Q: Which surface of the target does this antibody Fv cover?

A: It lies across beta strands of a Methylobacterium YcfA family protein, taking in nearby loops and one side of a helix. All structures and outcomes here are computational estimates, with nothing measured.

Q: The target sequence is: MAPKQRSRKTRDVLSMLAKDGWFVARKGPGDHVQYKHPTKPGKVTVDGGASEIPTGTLHNIYRQAGWEW

The starting design is: VH: EVQLQQSGADLVKPGASVKLSCTASGFTITEDTIHWVKQRPEQGLEWIGRIDLEEDYIKYDPKFQGKATITTDTSSNTAYLQLSSLTSEDTAVYYCASFSANAGRLKTYWGQGTSVTVSS VL: DIQMTQSPASLSASVGETVTITCRASGNIFYALAWYQQKQGKSPQLLVYSASFLADGVPSRFSGSGSGTQYSLKINSLQPEDFGSYYCQHMFGKPETFGGGTKLEIK

In silico complex, binder last:
């Protein structure tokens, strides 16, 4: 089994989004933050108040951001 | 040609309320986030809050909870800021601003500001 | 609540110089930082969002950078039209607070 390489820490995911060119587009209910990208379609929503992201939610973020899982 | 036109200057007495308006032309407020910002004389900017009609969401700075109420009238393409129980600390210029992210980049449009003077 | 500490409060520089304005957040804001310019008697105008993206129409002599809790606005080769006040604002936490501002005066 290969070791897990994906961080579930919210801070790491937010940093990856920023480095990939995603910007804060809207602030949603609670601590949710919507990101958009200049050239990628759609949006990515992250719960900025959670310290960690559940694996299923992380998978959706990767899919929305166009990152390889 | 995008504009946010704000209501005219207001001179009010302590304890009263005032309702400021911010009317958009060249775009529809239902597509953007509308922010309200306070600037006291010779001081910096203070964020009051925002309304996002697409997400049906309003958020205030805790300092303005109970002081400020943000509403909209979509038929007139207008956002409002109501300030209650006015004191001298409420004397300021109030700006509305529209934030749009629809074109893959952030655009903002600012109203010209409304001066509110609370005089004893 | 995240507090923004902006420095310097005022700055005097000559046309052609390069200046840097700094904002420190009391907690991580994950690049969710905007910079605004406000000329005397005018409404604020967006310069930079998400720490490093230039807003439409902003000259390339402006640039933003930073990460975590520390962010900067750099103005290369100052022009006479650049004088005025500059504010940072975080857009990550709540409330979306502004820095105290920097008054830039051209010598």
């Amino acid at each position: 089994m290969a070791p897990k390489q994906r961080s579930r820490k919210t801070r790491d995911v937010l940093s990856m989004l920023a480095k990939d060119g995603w910007f804060v587009a809207r602030k949603g209910p609670g601590d949710h933050v919507q990101y958009k990208h200049p050239t990628k379609p759609g949006k990515v929503t992250v719960d900025g108040g959670a310290s960690e992201i559940p694996t299923g939610t992380l998978h959706n973020i990767y899919r929305q951001a166009g990152w390889e899982w | 040609e995008v504009q946010l036109q704000q209501s005219g200057a207001d001179l009010v007495k302590p304890g009263a309320s005032v309702k400021l308006s911010c009317t958009a032309s060249g775009f529809t407020i239902t597509e953007d986030t509308i922010h309200w910002v306070k600037q006291r004389p010779e001081q910096g900017l203070e964020w009051i809050g925002r309304i996002d009609l697409e997400e049906d969401y309003i958020k205030y700075d805790p300092k303005f909870q109970g002081k400020a109420t943000i509403t909209t009238d979509t038929s007139s393409n207008t956002a409002y800021l109501q300030l209650s129980s006015l004191t001298s600390e409420d004397t300021a210029v109030y700006y509305c601003a529209s934030f749009s992210a629809n074109a893959g980049r952030l655009k903002t449009y600012w109203g010209q500001g409304t001066s509110v003077t609370v005089s004893s | 609540d995240i507090q923004m500490t902006q420095s310097p409060a005022s700055l005097s520089a000559s046309v052609g110089e390069t200046v840097t304005i700094t904002c420190r957040a009391s907690g991580n804001i994950f690049y969710a930082l905007a910079w605004y310019q406000q000329k005397q008697g005018k409404s604020p105008q967006l310069l930079v969002y998400s720490a490093s993206f230039l807003a439409d129409g902003v000259p390339s002599r402006f640039s933003g950078s930073g990460s975590g809790t520390q962010y900067s606005l750099k103005i290369n080769s100052l022009q006479p039209e650049d004088f005025g006040s500059y504010y940072c604002q975080h857009m990550f936490g709540k409330p979306e607070t502004f820095g105290g501002g920097t008054k830039l005066e051209i010598k």

How are residues identified?

A: Numbering is sequential along each chain, not by an antibody scheme. Binder residues are marked heavy or light; the rest are the target's.

Q: Round one makes the substitutions heavy Leu53→Pro/Gly104→Ser. Heavy Leu53 in CDR-H2 has no steady contact, while heavy Gly104 in CDR-H3 grazes Phe23, His37 and Pro38. What happens?

A: The pair is predicted to diminish binding sharply, and no reliable pose emerges. Proline may distort CDR-H2, but the two effects cannot be separated.

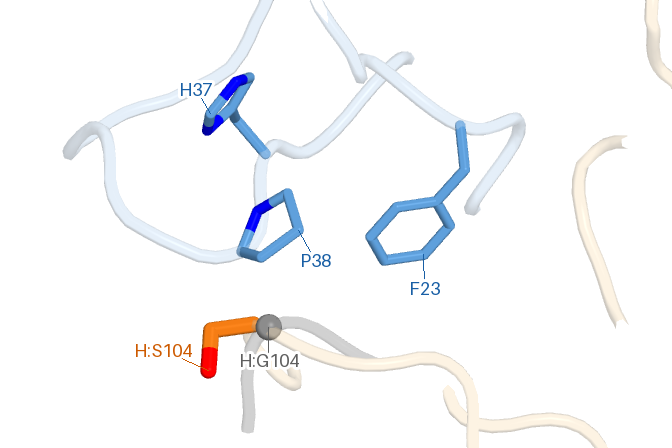
Heavy Gly104→Ser near Phe23, His37 and Pro38, with old side chains gray, new ones orange and target residues blue. Only one of the repeated predictions is pictured each time, with dashes for its possible hydrogen bonds; the text goes by what most predictions agree on, which may be fewer bonds.

Q: What about heavy Thr33→Ile/light Tyr31→Phe? The threonine brushes Arg26, and the tyrosine, in CDR-L1, rests on the helix at Ser15 and Ala18.

A: The modelled interaction gets much weaker. Isoleucine packs against Arg26, but phenylalanine keeps only Ala18. Hydrogen bonds from heavy Glu31 to Arg26 and light Ser50 to Val24 vanish, perhaps outweighing the added packing.

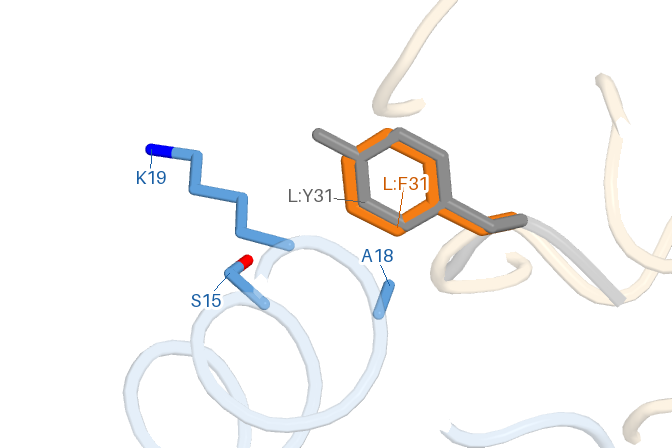
Light Tyr31→Phe beside Ser15, Ala18 and Lys19.

Q: And light Tyr31→Pro/Tyr49→His, changing that helix contact and a framework tyrosine lying on Phe23?

A: This underperforms the start in silico. Proline touches only Ala18, and histidine stays on Phe23, possibly as a poorer hydrophobic partner.

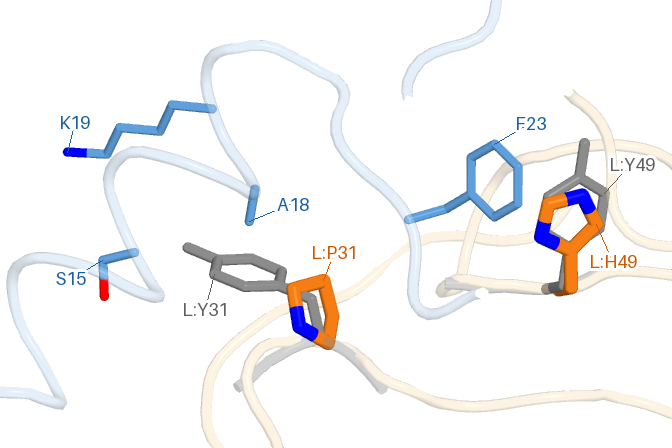
Light Tyr31→Pro/Tyr49→His with Ser15, Ala18, Lys19 and Phe23.

Q: Next is heavy Asp56→Gly/light Glu96→Asp. The aspartate has no lasting contact, and the glutamate, in CDR-L3, hardly reaches Lys27.

A: These are predicted to boost binding, and the design becomes the current lead. Light Asp96 forms a salt bridge with Lys27, suggesting the shorter acid places its charge better. Heavy Gly56 touches nothing steadily, but neighboring heavy Tyr57 now packs on Lys27 and hydrogen-bonds to its backbone. Light Phe92 gives up its bond to Lys27.

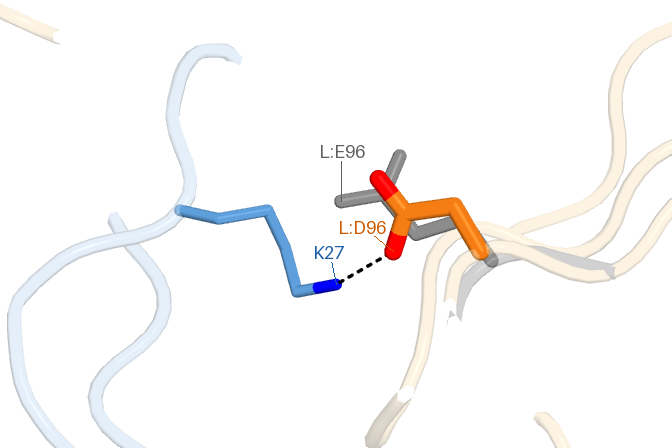
Light Glu96→Asp beside Lys27.

Q: How does heavy Glu31→Gln/Tyr57→Trp compare? The glutamate's hydrogen bond to Arg26 involves backbone, and the tyrosine spans Lys27, Gly28 and Pro29.

A: The predicted effect is negative. Glutamine only skims Arg26, and tryptophan keeps Gly28 and Pro29 but loses Lys27. The tyrosine hydroxyl probably supplies a bond that the larger ring cannot reproduce.

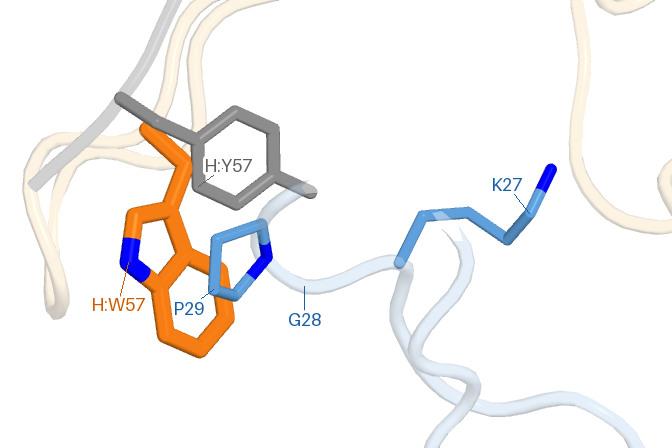
Heavy Tyr57→Trp with Lys27, Gly28 and Pro29.

Q: Round six is heavy Asn102→Gln/light Tyr49→Phe, at residues that graze Lys36 and pack on Phe23, respectively.

A: It is predicted to destabilize the complex severely. Phenylalanine adds Pro38 and other light-chain contacts appear, but glutamine finds no partner, heavy Tyr57 releases Lys27 and heavy Ala101 leaves Ala25. The binder may be shifting at the heavy chain's expense.

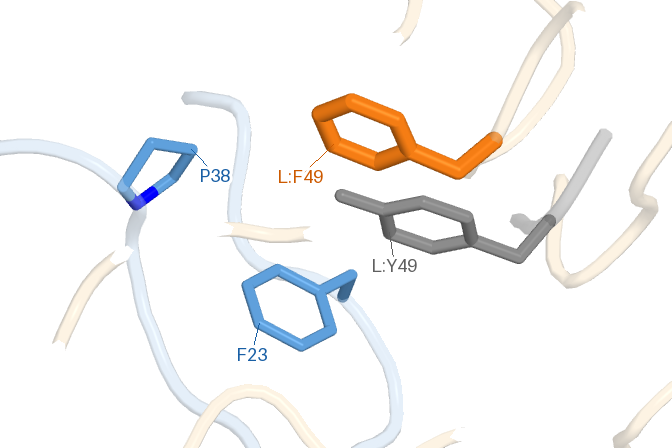
Light Tyr49→Phe with Phe23 and Pro38.

Q: What of heavy Asp32→Pro/Tyr57→Arg? The aspartate lightly touches Arg26, while the tyrosine covers Lys27 through Pro29.

A: It underperforms the current lead by a wide margin in silico. Proline packs on Arg26, but heavy Glu31 loses its bond there, and arginine retains only Pro29. Removing an acid and adding a base probably suits this positive patch poorly.

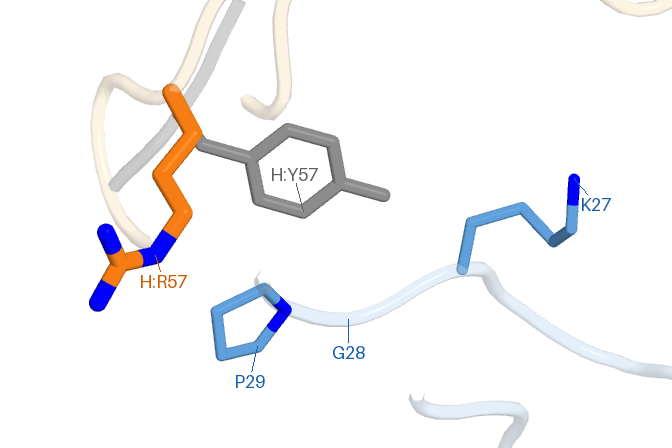
Heavy Tyr57→Arg with Lys27, Gly28 and Pro29.

Q: Then comes light Tyr31→His/Met91→Leu. The tyrosine now rests on Ala18, and the methionine has a backbone hydrogen bond with Lys27.

A: The modelled interaction gets stronger, making this the current lead. Both contacts persist, while light Ser50 loses its bond to Val24, so the contacts do not explain the gain.

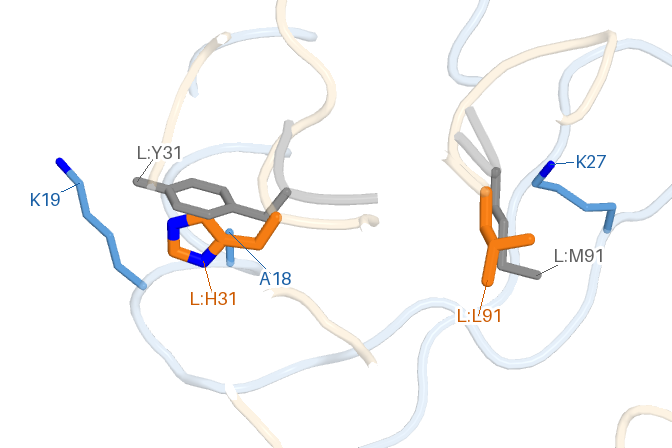
Light Met91→Leu/Tyr31→His with Ala18, Lys19 and Lys27.

Q: And heavy Arg50→Tyr/Gly104→Pro? The arginine packs against Lys27 despite their like charges; the glycine skims Phe23, His37 and Pro38.

A: The predicted effect is strongly negative. Tyrosine bonds to the Lys27 backbone and proline meets Pro38, but heavy Ala101 trades Phe23 and Ala25 for Arg26, and light Phe53 leaves Phe23. Proline may reshape CDR-H3, masking any relief of charge repulsion.

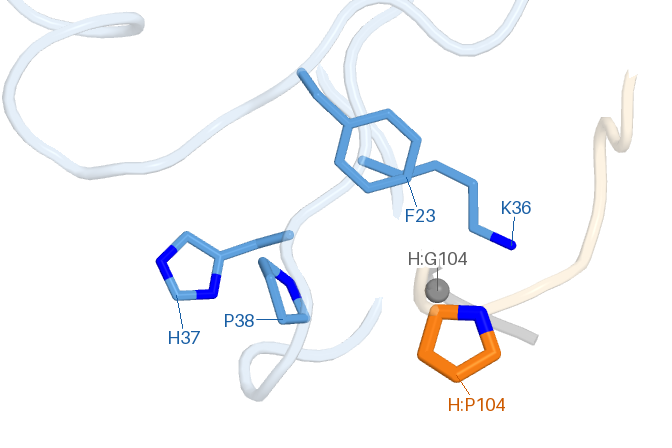
Heavy Gly104→Pro with Phe23, Lys36, His37 and Pro38.

Q: Round ten combines heavy Phe99→Trp/Asn102→Thr/Gly104→Ser with light His31→Gly. In order, the old residues touch nothing steadily, graze Lys36, skim the Pro38 area and rest on Ala18.

A: The set is predicted to stabilize the complex and becomes the current lead. Threonine makes a backbone hydrogen bond with Lys36 as heavy Ala101 loses one, and serine packs on Pro38. Tryptophan and glycine lack steady contacts, while light Ser50 regains Val24 and light Phe92 regains Gly48. CDR-H3 may sit better, though no single substitution can be credited. Serine's presence here also points to the proline as round one's likelier problem.

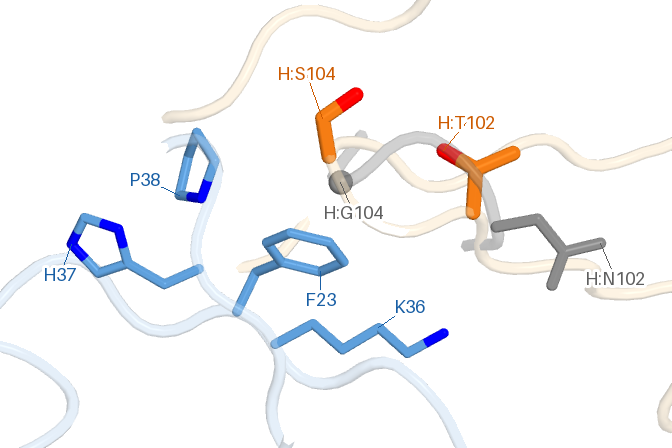
Heavy Gly104→Ser/Asn102→Thr with Phe23, Lys36, His37 and Pro38.

Q: What follows from heavy Glu31→Asp/light Phe92→Tyr? The glutamate bonds with Arg26, and the phenylalanine, in CDR-L3, packs on Leu14 and Gly48.

A: The modelled interaction weakens. Aspartate preserves the Arg26 bond. Tyrosine keeps Leu14 but swaps packing on Gly48 for a hydrogen bond to its backbone, which may not repay the cost of burying a hydroxyl.

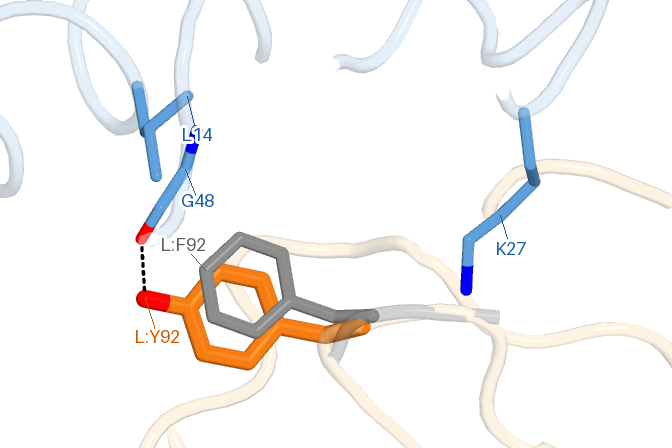
Light Phe92→Tyr with Leu14, Lys27 and Gly48.

Q: And heavy Glu31→Asp/Ala103→Ser, pairing that Arg26 contact with an alanine that brushes Lys36 and His37?

A: Predicted binding is essentially unchanged, so the current lead stays. Both positions keep their contacts, suggesting that either acid serves at heavy 31 and that the tyrosine caused the previous decline.

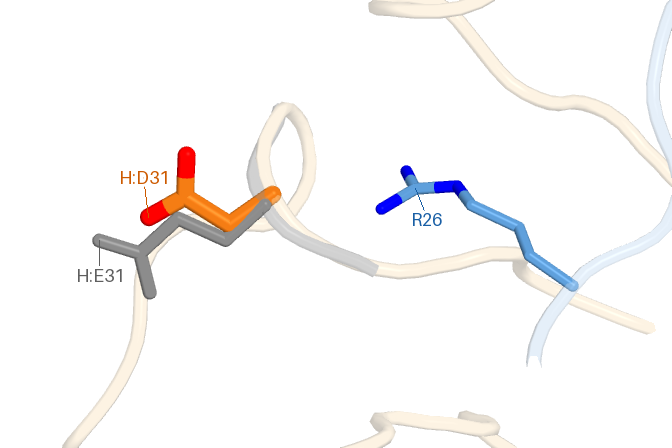
Heavy Glu31→Asp beside Arg26.

Q: Now take heavy Asp52→Tyr/Glu55→Trp with light Phe30→Ile/Phe92→Tyr. The acids form a salt bridge with Arg26 and a hydrogen bond with Gln34, respectively. Light Phe30 covers Arg11 and Leu14, and light Phe92 covers Leu14 and Gly48.

A: This is predicted to diminish binding greatly. Heavy Tyr52 bonds to Arg26 and packs widely, tryptophan meets Pro29, and isoleucine adds Ser15. But the salt bridge and Gln34 bond disappear, light Tyr92 misses Gly48, and heavy Tyr57 loses Lys27. Bulk seems a poor replacement for these polar pairings.

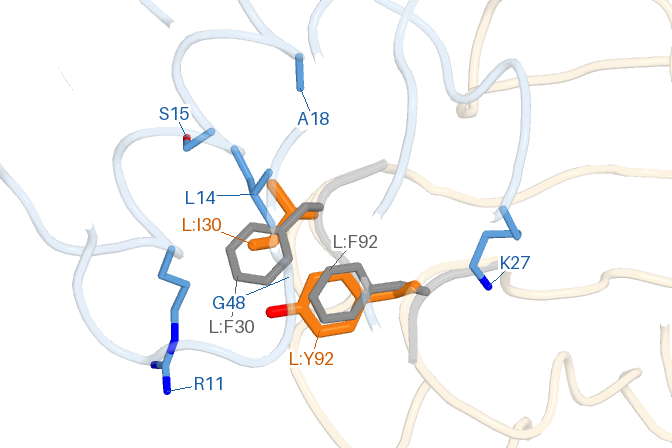
Light Phe30→Ile/Phe92→Tyr with Arg11, Leu14, Ser15, Ala18, Lys27 and Gly48.

Q: How about heavy Arg50→Pro/Lys59→Arg/Ser104→Leu with light Ser50→Thr? The heavy residues meet Lys27, Gly30 (faintly) and Pro38, respectively; the light serine packs on Phe23 and bonds to the Val24 backbone.

A: The modelled interaction becomes far weaker. Heavy Arg59 bonds to the backbone of Gly28 and Gly30, but proline loses Lys27, leucine only grazes Phe23 and Pro38, and light Thr50 drops the Val24 bond. Heavy Thr102 also releases Lys36. The serine sites may have little room to spare.

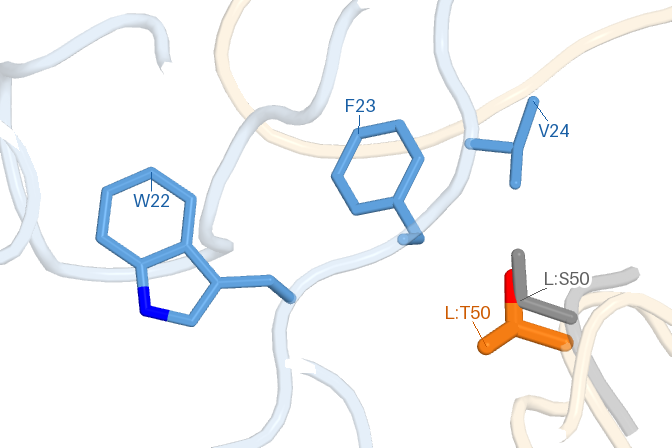
Light Ser50→Thr with Trp22, Phe23 and Val24.

Q: And heavy Ala103→Ser/light Phe92→Tyr, where alanine brushes Lys36 and His37 and phenylalanine lies on Leu14 and Gly48?

A: It underperforms in silico. Serine grazes only Lys36, tyrosine again trades Gly48 packing for a hydrogen bond, and heavy Glu55 loses Gln34. Since this serine was tolerated in round twelve, the tyrosine is the likely cause.

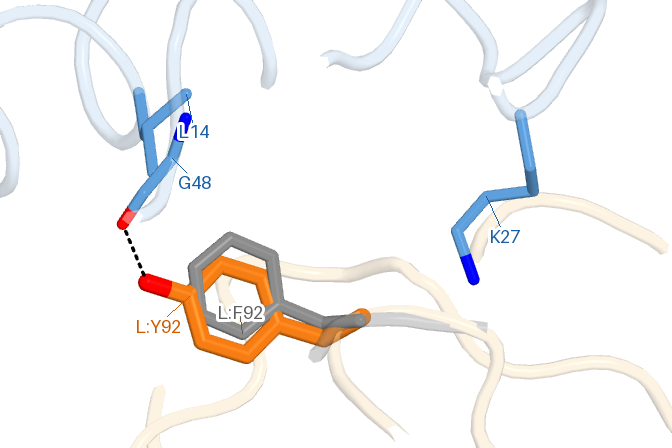
Light Phe92→Tyr with Leu14, Lys27 and Gly48.

Q: Which design is best overall?

A: Round ten's, carrying heavy Asp56→Gly/Phe99→Trp/Asn102→Thr/Gly104→Ser and light Tyr31→Gly/Met91→Leu/Glu96→Asp. It far outperforms the start in silico, with a confidently predicted interface.

Its sequence is: VH: EVQLQQSGADLVKPGASVKLSCTASGFTITEDTIHWVKQRPEQGLEWIGRIDLEEGYIKYDPKFQGKATITTDTSSNTAYLQLSSLTSEDTAVYYCASWSATASRLKTYWGQGTSVTVSS VL: DIQMTQSPASLSASVGETVTITCRASGNIFGALAWYQQKQGKSPQLLVYSASFLADGVPSRFSGSGSGTQYSLKINSLQPEDFGSYYCQHLFGKPDTFGGGTKLEIK

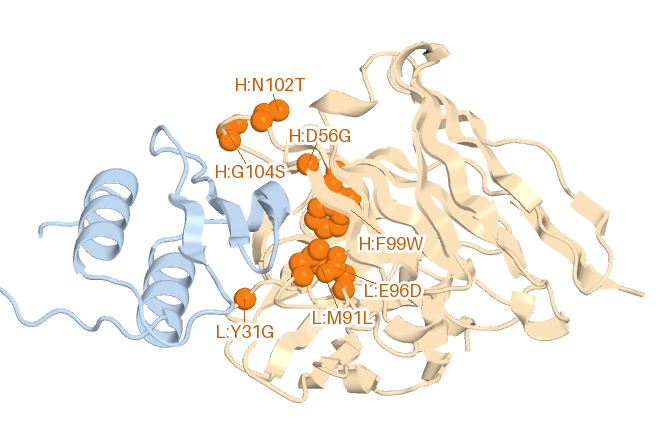
The whole final complex, with target pale blue, binder pale orange and side chains differing from the start as orange spheres.

Q: What does this target want from a binder?

A: The predictions favor acids around its basic strand: heavy Asp52 and Glu54 for Arg26, with either acid at heavy 31, and light Asp96 for Lys27. Heavy Tyr57 suits Lys27 through Pro29, while heavy Glu55 pairs with Gln34 and light Lys94 with the target's Asp31.

Aromatics cover the hydrophobic patches, with light Tyr49 and Phe53 on Phe23 and light Phe30 and Phe92 on Leu14. Small polar residues fit at heavy 102 and 104 and light 50, and light 31 appears to need no side chain.

The predictions disfavor tyrosine at light 92 and, less certainly because substitutions came together, replacing heavy Tyr57 or Arg50, trading interface acids for bulk, or adding prolines to the loops.